# Antibody mutations against an enterobacterial tyrosine kinase, one mutant at a time

The target is a tyrosine kinase from Enterobacteriaceae; the sequence shown may be only one domain of it.

Target sequence: MDLPLEAKAVLDSMVNIDAQLNELTFKEAEISKLFTKAHPAYRTLLEKRKALEDEKAKLNGRVTAMPKTQQEIVRLTRDVESGQQVYMQLLINSRS

Starting antibody, heavy and light variable domains, each numbered sequentially: VH: QVQLQESGPGLVKPSETLSLTCSVSGASDGYFYWIWIRQPAGKGLEWIGRFKSNGRAYYNPSLRSRVTMSVDTSKNQFSLKLTSVTAADTAVYYCARLDFSPLSFFGFIYWGQGTLVTVSS VL: DIQMTQSPATLSASVGDRVSITCRASQSVYIFLAWYQQKPGKAPKLLIYKASTLQSGVPSRFSGSGSGSEFTLTISSLQPDDFAIYYCQQLFGSASTFGQGTKVEIK

Predicted complex (target, then binder):
């Protein structure tokens, strides 16, 4: 099903945010081996996570304003693409 | 203190592969990211990609199909390959490194001095 | 990609002047912005990270401000050593894109 240009832009943005949140999860596992949460590098990671979650919330609000068919397509496509990114990251980390 | 030095051929023919190596000297502690950046003459800086020590690379989407990065930890060397080059790839190439990631939060502190690569027949 | 636009492209100034360079992002990068100084034939040097934090060894006449999509680098009293090209860089997105640069030159 074709998505309007604005809906495709929202989808692309959400997939990018999910990818960055997944990367931060793996970075946090690495950083927690070196630093406590009080360390500036760790606090910066948490600041970026919060910023990405805030942006995600704004985009979710735009999705809920879409027609129901578009909402479902956006959510399903996002879940597939974001899941593929997590799987690839797990494969890379397991080969270290 | 960490020191970075780029090396490789200064001249590469069109359609061939550009290969560069970044050699690292000085103390190197913990986990870090390797970065390549380039700058065409009279133009701005273009981020090429970053490489984690655990083998994950993340490339500039405009270059992703042509770029490969790798590290040889035994030689303390970080490498860039860019395939199918054209005149548009002529630039000064810099390697950079950030210790104690996450690099995406701070900035690039350690830079090599840069090496000019010219793509010409 | 998040696009970074700097203004002005060129800034003519005298020693002792207060100068400001603006960097705008195509979407919010929150505080994840760095400023660099580059002199001819040399690699860029990090001046400011996290929008406003001064890198160690950088003179206090340099300062950064802003958040979200608009940021400013300020030099409070321009010195001869400060004539260079300045770049902003966002580090919020997956690709860490740079602005196109601002040349600060002698008036």
């Amino acid at each position: 099903m074709d998505l309007p240009l604005e809906a495709k832009a929202v989808l692309d943005s959400m997939v990018n945010i999910d990818a960055q949140l997944n990367e931060l999860t793996f970075k946090e596992a690495e950083i927690s081996k070196l630093f406590t949460k009080a360390h500036p590098a760790y606090r910066t990671l948490l600041e970026k996570r919060k910023a990405l979650e805030d942006e995600k919330a704004k985009l979710n609000g735009r999705v809920t304003a879409m027609p129901k068919t578009q909402q479902e397509i956006v959510r399903l496509t996002r879940d597939v693409e974001s899941g593929q990114q997590v799987y690839m990251q797990l494969l890379i980390n397991s080969r270290s | 203190q960490v020191q970075l030095q780029e090396s490789g051929p200064g001249l590469v023919k069109p359609s061939e592969t550009l290969s560069l190596t970044c050699s690292v000297s000085g103390a190197s502690d913990g986990y870090f990211y390797w970065i390549w950046i380039r700058q065409p003459a009279g133009k701005g800086l273009e981020w090429i990609g970053r490489f984690k020590s655990n083998g994950r690379a993340y490339y500039n989407p405009s270059l992703r199909s042509r770029v490969t990065m790798s590290v040889d930890t035994s030689k303390n060397q970080f490498s860039l390959k860019l395939t199918s080059v054209t005149a548009a790839d002529t630039a000064v190439y810099y390697c950079a490194r950030l210790d104690f990631s996450p690099l995406s939060f701070f900035g690039f502190i350690y830079w090599g001095q840069g090496t000019l690569v010219t793509v010409s027949s | 990609d998040i696009q970074m636009t700097q203004s002005p492209a060129t800034l003519s100034a005298s020693v002792g002047d207060r100068v400001s360079i603006t960097c705008r992002a195509s979407q919010s990068v929150y505080i994840f912005l760095a400023w660099y100084q580059q002199k001819p034939g040399k690699a860029p040097k990090l001046l400011i990270y996290k929008a406003s934090t001064l890198q160690s060894g950088v003179p206090s006449r340099f300062s950064g401000s802003g958040s979200g999509s608009e940021f400013t680098l300020t030099i409070s009293s321009l010195q001869p050593d400060d004539f260079a090209i300045y770049y902003c860089q966002q580090l919020f997105g997956s690709a860490s894109t740079f602005g196109q640069g601002t040349k600060v030159e002698i008036k």

Structures and outcomes alike are computed, not measured: a model's view of the interface stands in for binding throughout.

1. The first mutant carried L:I31F, in the first light-chain loop (CDR-L1). The starting antibody could not be placed on the target with confidence, so what I31 touched is unknown. The mutation is predicted to be neutral, and the start remained the running best. In the mutant's model, F31 lay against target E47. An aromatic ring beside an acidic residue is not an obviously strong pairing, which may be why the extra bulk brought no predicted gain.

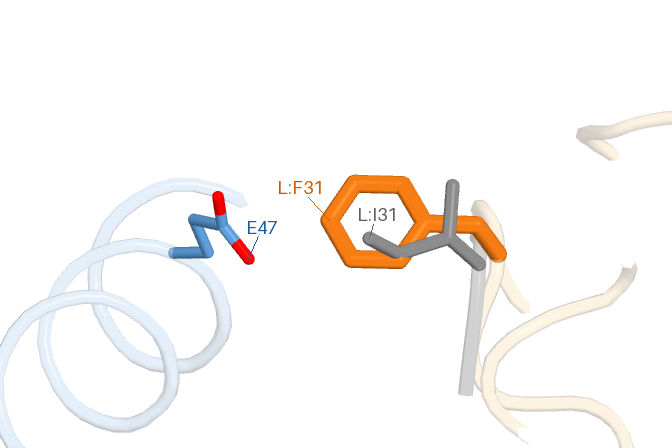
L:I31F beside target E47, with the old side chain in gray, the new one in orange and the target in blue. These views use one predicted model apiece and draw its polar contacts as dashes; the text follows the consensus of the predictions, so the two can differ.

2. The second mutant paired H:F105A, in the third heavy-chain loop (CDR-H3), with L:F32L in CDR-L1. Neither phenylalanine had a reliable contact to report in the running best. Together the mutations are predicted to be deleterious, and neither was kept. The new model was no more certain. Both changes removed an aromatic ring, so lost nonpolar surface is a plausible cause, but the pair cannot show which loss mattered.

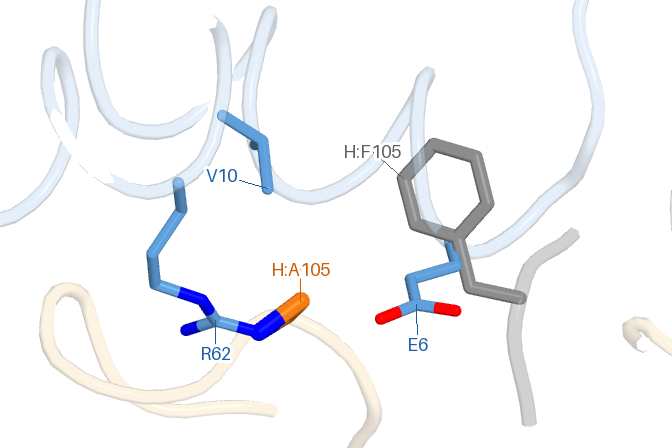
H:F105A with target E6, V10 and R62, the old binder laid onto the new pose.

3. Next came two neighbors in CDR-L1, L:Y30H and L:F32Y. The first exchanged a phenol ring for a smaller, more polar imidazole; the second added a hydroxyl to a plain ring. The contacts of both original residues were still unresolved. The double mutant scores below the running best, which stayed as it was. Its own contacts were equally unclear. Both mutations made the loop more polar or changed its aromatic character, and the result does not separate them.

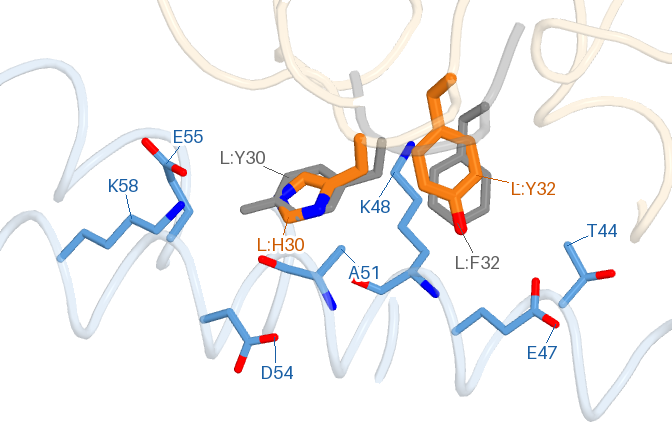
L:Y30H and L:F32Y near target T44, E47, K48, A51, D54, E55 and K58.

4. L:F32Y was then tested by itself. The only chemical difference is one hydroxyl group on the ring, again at a position with no dependable contacts in the running best. Even alone, it is predicted to be damaging, and F32 was retained. No trustworthy contacts emerged for Y32, so the model does not show the cause. One inference is that this position suits a purely nonpolar ring better than one carrying a polar group.

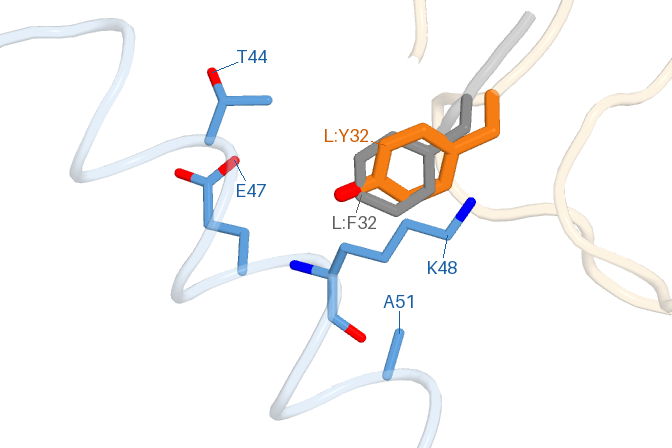
L:F32Y near target T44, E47, K48 and A51.

5. The next mutant carried L:K50P, in the second light-chain loop (CDR-L2). It replaced a long, positively charged side chain with a short, uncharged, rigid one. What K50 touched was not yet known. The mutation is predicted to be deleterious, so the lysine stayed. The new pose was also uncertain. Loss of the positive charge is a reasonable suspect, since this target carries many acidic residues, though no contact was available to confirm it.

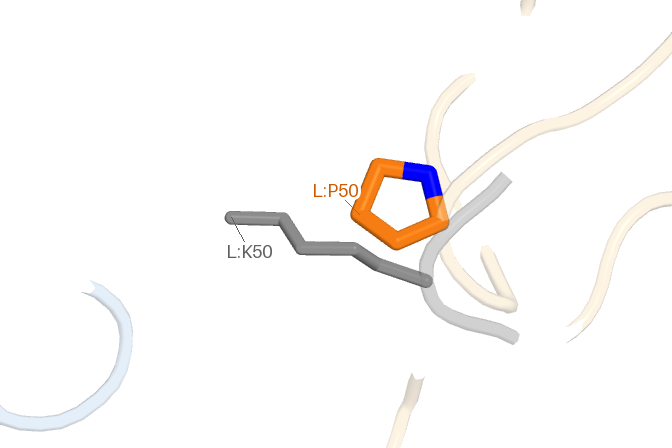
L:K50P, the old binder laid onto the new pose, with no target residue close enough to be drawn.

6. Here H:R56I, in the second heavy-chain loop (CDR-H2), was combined with L:F32Y. The first mutation swapped a charged side chain for a nonpolar one; the second was the hydroxyl addition already seen. Neither original residue had a well-defined contact. This mutant scores below the running best, and both changes were dropped. L:F32Y was already unfavorable alone, so the result says little about H:R56I. The modelled contacts did not settle the matter.

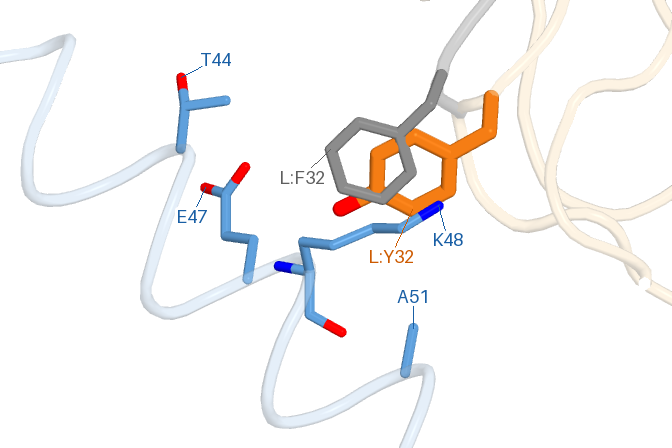
L:F32Y near target T44, E47, K48 and A51.

7. Two adjacent residues in the third light-chain loop (CDR-L3) changed together: L:F92G and L:G93R. One mutation deleted an aromatic side chain, while the other introduced a long, positively charged one. The running best gave no firm contacts for either site. The pair is predicted to be damaging and was not carried forward. Its pose was no clearer. Losing the ring at 92 could be responsible, but so could the added bulk and charge at 93.

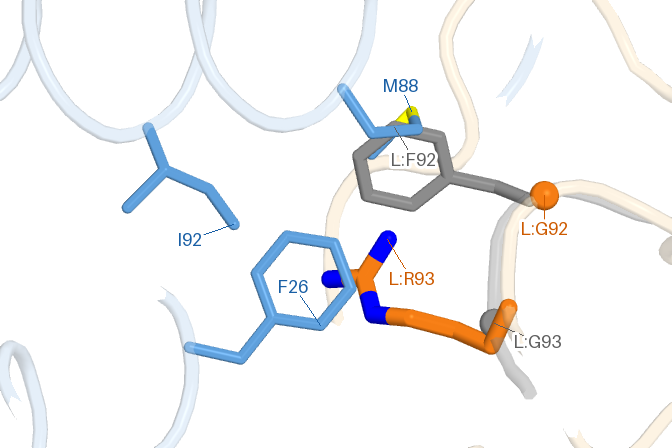
L:F92G and L:G93R with target F26, M88 and I92, the old binder laid onto the new pose.

8. This mutant joined H:P102W in CDR-H3 to L:F32R in CDR-L1. A compact proline became a large aromatic residue, and a nonpolar ring became a flexible, positively charged chain. Their earlier contacts were unknown. The combination is predicted to be deleterious, leaving the running best in place. No reliable contacts appeared afterward. Charge at L:32 would fit poorly with a site that prefers a plain ring, but the tryptophan may have contributed as well.

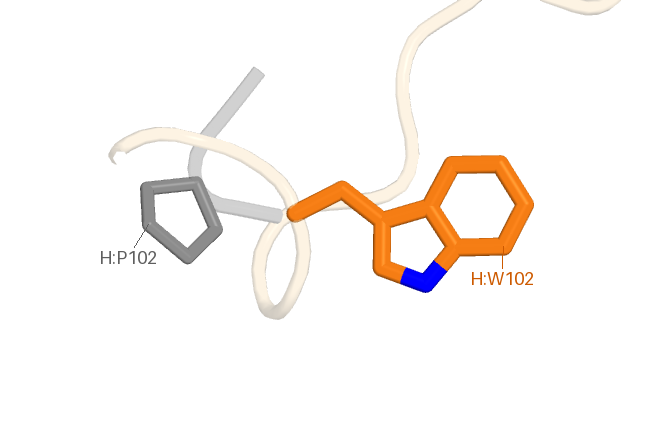
H:P102W, the old binder laid onto the new pose, with no target residue close enough to be drawn.

9. Another pair added a hydroxyl to each of two rings: H:F100Y in CDR-H3 and L:F32Y in CDR-L1. As before, the starting contacts at both sites were unresolved. The mutant scores below the running best, so both phenylalanines remained. The model offered no dependable new contacts. With L:F32Y unfavorable by itself, that half could account for the drop; whether H:F100Y added to it cannot be told.

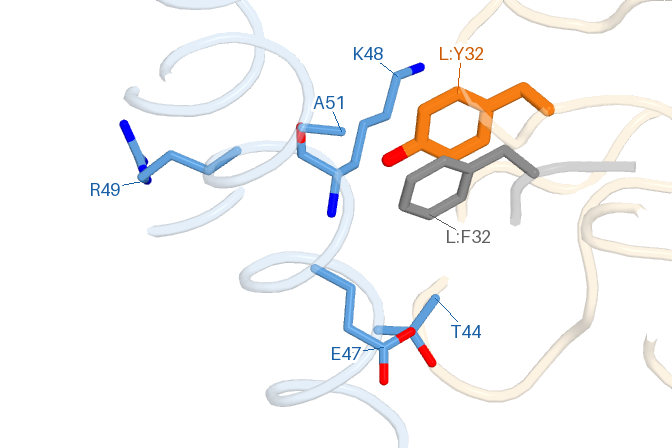
L:F32Y near target T44, E47, K48, R49 and A51.

10. H:S104N in CDR-H3 was tested with L:F92A in CDR-L3. The heavy-chain mutation exchanged one small polar residue for a larger one, while the light-chain mutation trimmed a ring down to a methyl group. Nothing firm was known of either residue's contacts. Together they are predicted to be damaging, and neither was adopted. The new pose was also unreliable. Loss of the aromatic surface at L:92 is one possible reason, but the heavy-chain change is not ruled out.

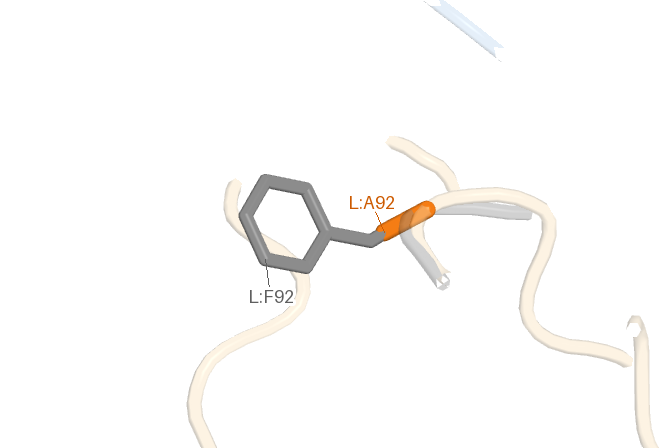
L:F92A, the old binder laid onto the new pose, with no target residue close enough to be drawn.

11. L:F92H then tested position 92 without a partner. Histidine keeps an aromatic ring, but a smaller and more polar one. The contacts of F92 in the running best were still unclear. The mutation is predicted to be deleterious, and phenylalanine was kept. H92 had no trustworthy contacts either. The likely lesson is that an aromatic ring alone is not enough here, and that phenylalanine's larger nonpolar surface matters.

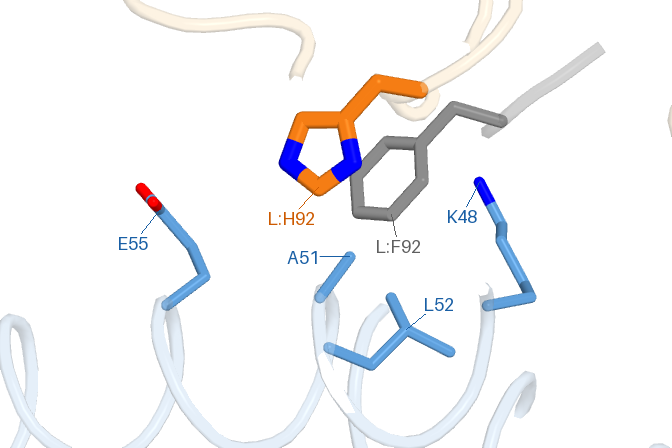
L:F92H near target K48, A51, L52 and E55.

12. L:K50G returned to CDR-L2, this time removing the side chain altogether. As with the proline mutant, the running best could not show what K50 touched. This change is also predicted to be damaging, and the lysine was retained. The glycine model gave no clear contacts. Proline and glycine differ greatly in flexibility, yet both lack lysine's charge and reach, so the loss of those features is the simplest shared explanation.

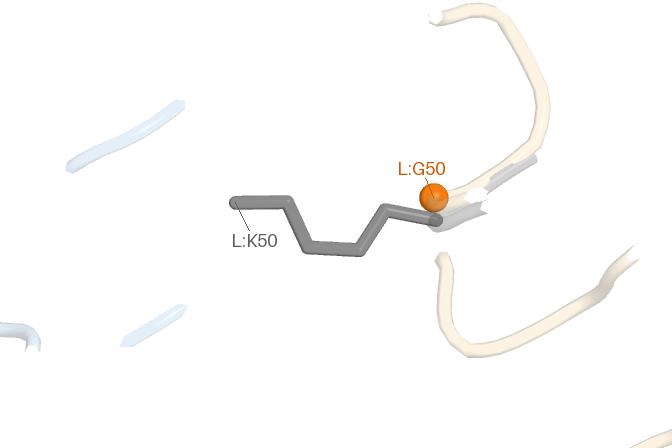
L:K50G, the old binder laid onto the new pose, with no target residue close enough to be drawn.

13. H:F32L, in the first heavy-chain loop (CDR-H1), exchanged an aromatic residue for a smaller, flexible nonpolar one. F32 had no reliable contacts beforehand. The mutation is predicted to be beneficial, and this mutant became the running best, carrying L32 forward. The new leucine made no lasting contact with the target in the model. The contacts therefore do not explain the improvement; an indirect effect on the loop is possible but unproven.

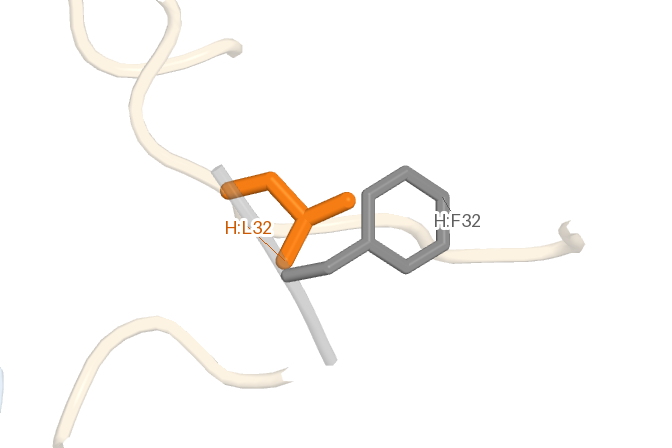
H:F32L, with no target residue close enough to be drawn.

14. L:Y30N was tried on the new running best, whose contacts could now be read. There, Y30 in CDR-L1 lay against target A51 and hydrogen-bonded to target E55. The mutation is predicted to be strongly deleterious, a large drop, and Y30 stayed. With asparagine in place, the pose was no longer dependable. Asparagine is polar but has no aromatic ring, so losing the nonpolar surface beside A51 is a likely part of the cost.

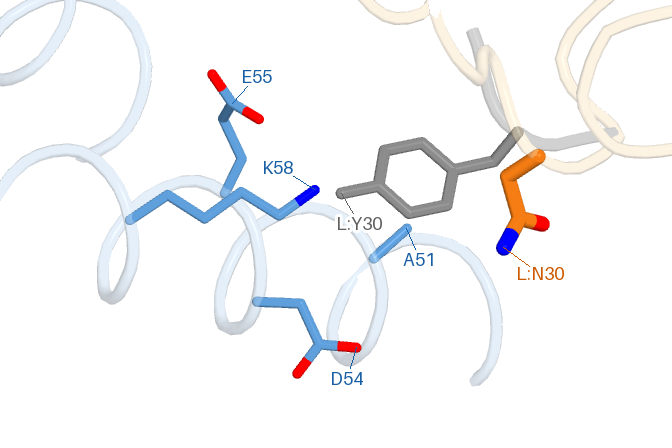
L:Y30N near target A51, D54, E55 and K58.

15. H:K52S in CDR-H2 was combined with H:F105L in CDR-H3. K52 had no lasting contact, whereas F105 rested against target L24, K27, T44, L45 and K48. The pair is predicted to be advantageous, and both mutations entered the running best. S52 now hydrogen-bonded to target E23, while L105 had only a marginal contact with A41. Elsewhere, H:N54 gained contact with Q89, and L:S94 both touched N16 and hydrogen-bonded to it. Replacing an unused positive charge with a small polar group that reaches E23 may have helped, but the two mutations were not separated.

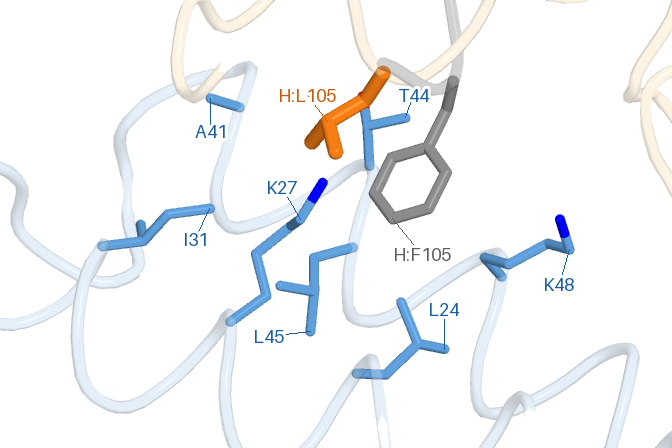
H:F105L near target L24, K27, I31, A41, T44, L45 and K48.

16. The next mutant paired H:N54I in CDR-H2 with L:Y30N in CDR-L1. N54 had touched target E23 and Q89, with its backbone hydrogen-bonding to Q89; Y30 had lain against A51 and D54 and hydrogen-bonded to E55. The combination is predicted to be neutral, so neither mutation was kept. I54 retained its contacts, including the backbone bond, and added F26. N30 kept the bond to E55 but lost its contacts with A51 and D54. The pose also shifted: H:Y31's backbone gained a hydrogen bond to K27, H:D29 met F35 and H:L32 met L24, while H:Y33 and H:S52 lost their contacts with E23, and H:P102 its contact with H39. A nonpolar gain near F26 may have offset the losses, though the shift makes that uncertain.

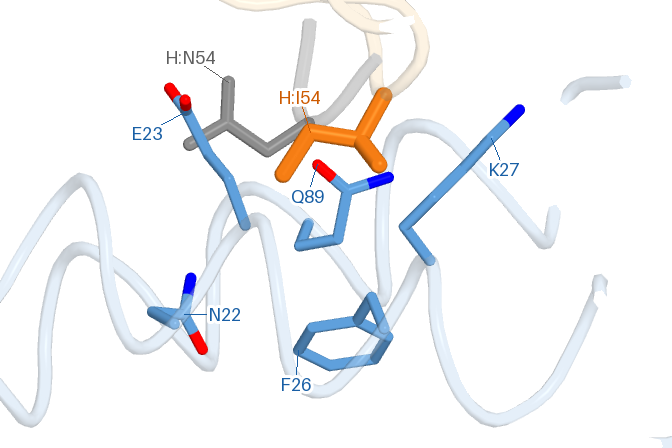
H:N54I with target N22, E23, F26, K27 and Q89, the old binder laid onto the new pose.

17. H:F100L in CDR-H3 replaced a ring that rested against target K27 with a smaller nonpolar side chain. The mutation is predicted to be tolerated, with no real change in standing, and F100 remained in the running best. L100 still touched K27 and also reached I31. The backbone of H:Y31 gained a hydrogen bond to K27, H:N54 gained one to Q89, and L:Y30 gained one to the backbone of E55, while H:Y33 lost its contact with E23. Both side chains are nonpolar, which may explain why either serves.

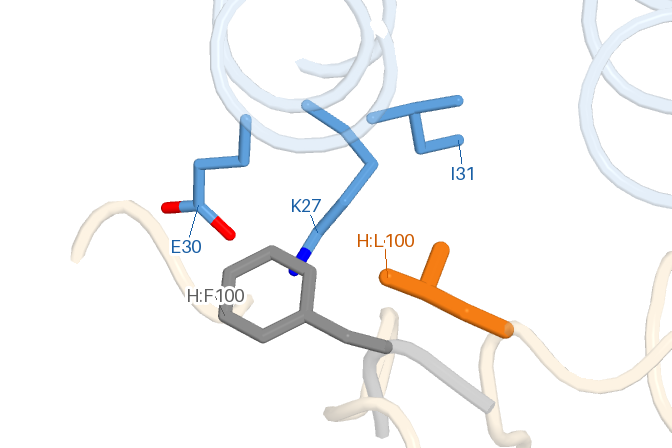
H:F100L near target K27, E30 and I31.

18. H:N54V tested a smaller branched nonpolar residue in CDR-H2, without a light-chain partner. In the running best, N54 touched target E23 and Q89, and its backbone hydrogen-bonded to Q89. This mutant scores above the running best and replaced it. V54 kept both neighbors and added F26, though the backbone bond was no longer present; H:F100 also gained contact with L45. Nonpolar contact with F26 probably suits valine better than polar asparagine.

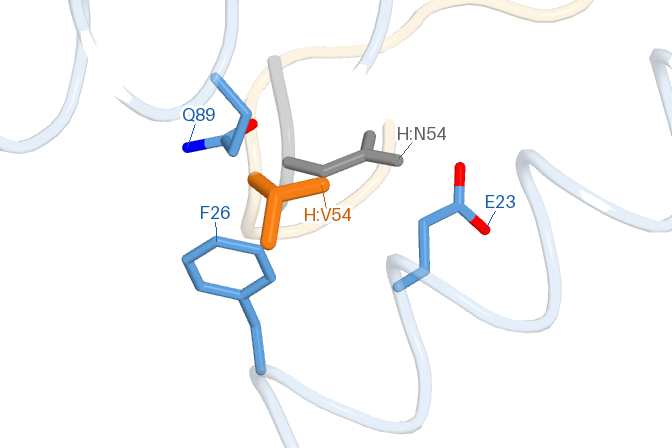
H:N54V with target E23, F26 and Q89, the old binder laid onto the new pose.

The last mutant was the overall best. It carries H:F32L, H:K52S, H:N54V and H:F105L, and is predicted to be far better than the start, with moderate confidence in its modelled interface.

Final antibody, heavy and light variable domains: VH: QVQLQESGPGLVKPSETLSLTCSVSGASDGYLYWIWIRQPAGKGLEWIGRFSSVGRAYYNPSLRSRVTMSVDTSKNQFSLKLTSVTAADTAVYYCARLDFSPLSLFGFIYWGQGTLVTVSS VL: DIQMTQSPATLSASVGDRVSITCRASQSVYIFLAWYQQKPGKAPKLLIYKASTLQSGVPSRFSGSGSGSEFTLTISSLQPDDFAIYYCQQLFGSASTFGQGTKVEIK

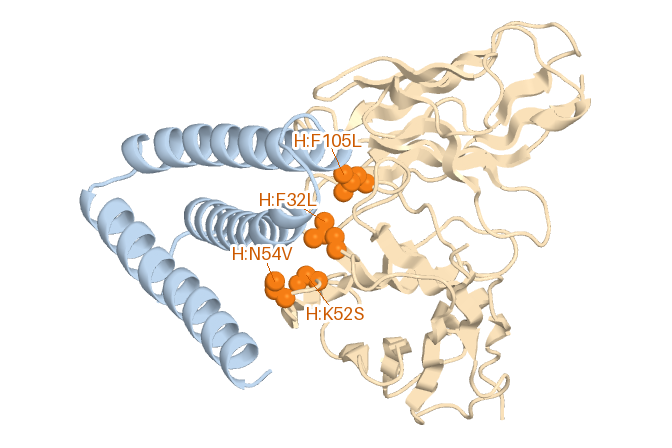
The whole final complex, with the target in pale blue, the binder in pale orange and the side chains that differ from the start as orange spheres.

## What this target wants from a binder

The predictions favor a binder that covers a helical surface where small nonpolar patches sit among charged and polar residues. In the light chain, that means plain aromatic surface at two positions. L:F32 lies against target E47, K48 and A51, and adding just a hydroxyl was predicted to be damaging. L:F92 covers K48, A51, L52 and E55, and histidine was a poor substitute. Smaller or charged replacements at these sites also fared worse, but always alongside another mutation.

L:Y30 combines a ring against A51 and D54 with hydrogen bonding to E55. Asparagine alone was predicted to be strongly damaging, yet it was neutral alongside H:N54I in a later background, so its cost may depend on the surroundings. L:K50 calls for a long, positively charged side chain: it forms a salt bridge with E47 and a hydrogen bond to T44, and both proline and glycine were unfavorable. Position L:31 was less demanding, accepting isoleucine or phenylalanine.

In the heavy chain, position 54 favors a branched nonpolar side chain facing E23, F26 and Q89. Valine has the clearest support, since isoleucine was tested only with L:Y30N. Position 100 needs nonpolar surface against K27, I31 and L45, and phenylalanine and leucine performed alike. Leucine is favored over phenylalanine at position 32, for reasons the contacts leave open. Serine at 52 and leucine at 105 were favored as a pair, so neither can claim the credit.

Other contacts are worth preserving but less well tested. H:R56 hydrogen-bonds to N16 and touches A19, H:Y33 hydrogen-bonds to E23, H:F106 rests against T44 and K48, and L:S94 touches N16. Isoleucine at H:56 was tried only with the unfavorable L:F32Y.

What the predictions advise against is removing the charge at L:50, adding polarity to the rings at L:32 or L:92, or giving up the ring at L:30 without compensation elsewhere. H:P102W, H:S104N and L:G93R appeared only in unfavorable pairs, so their individual effects remain open.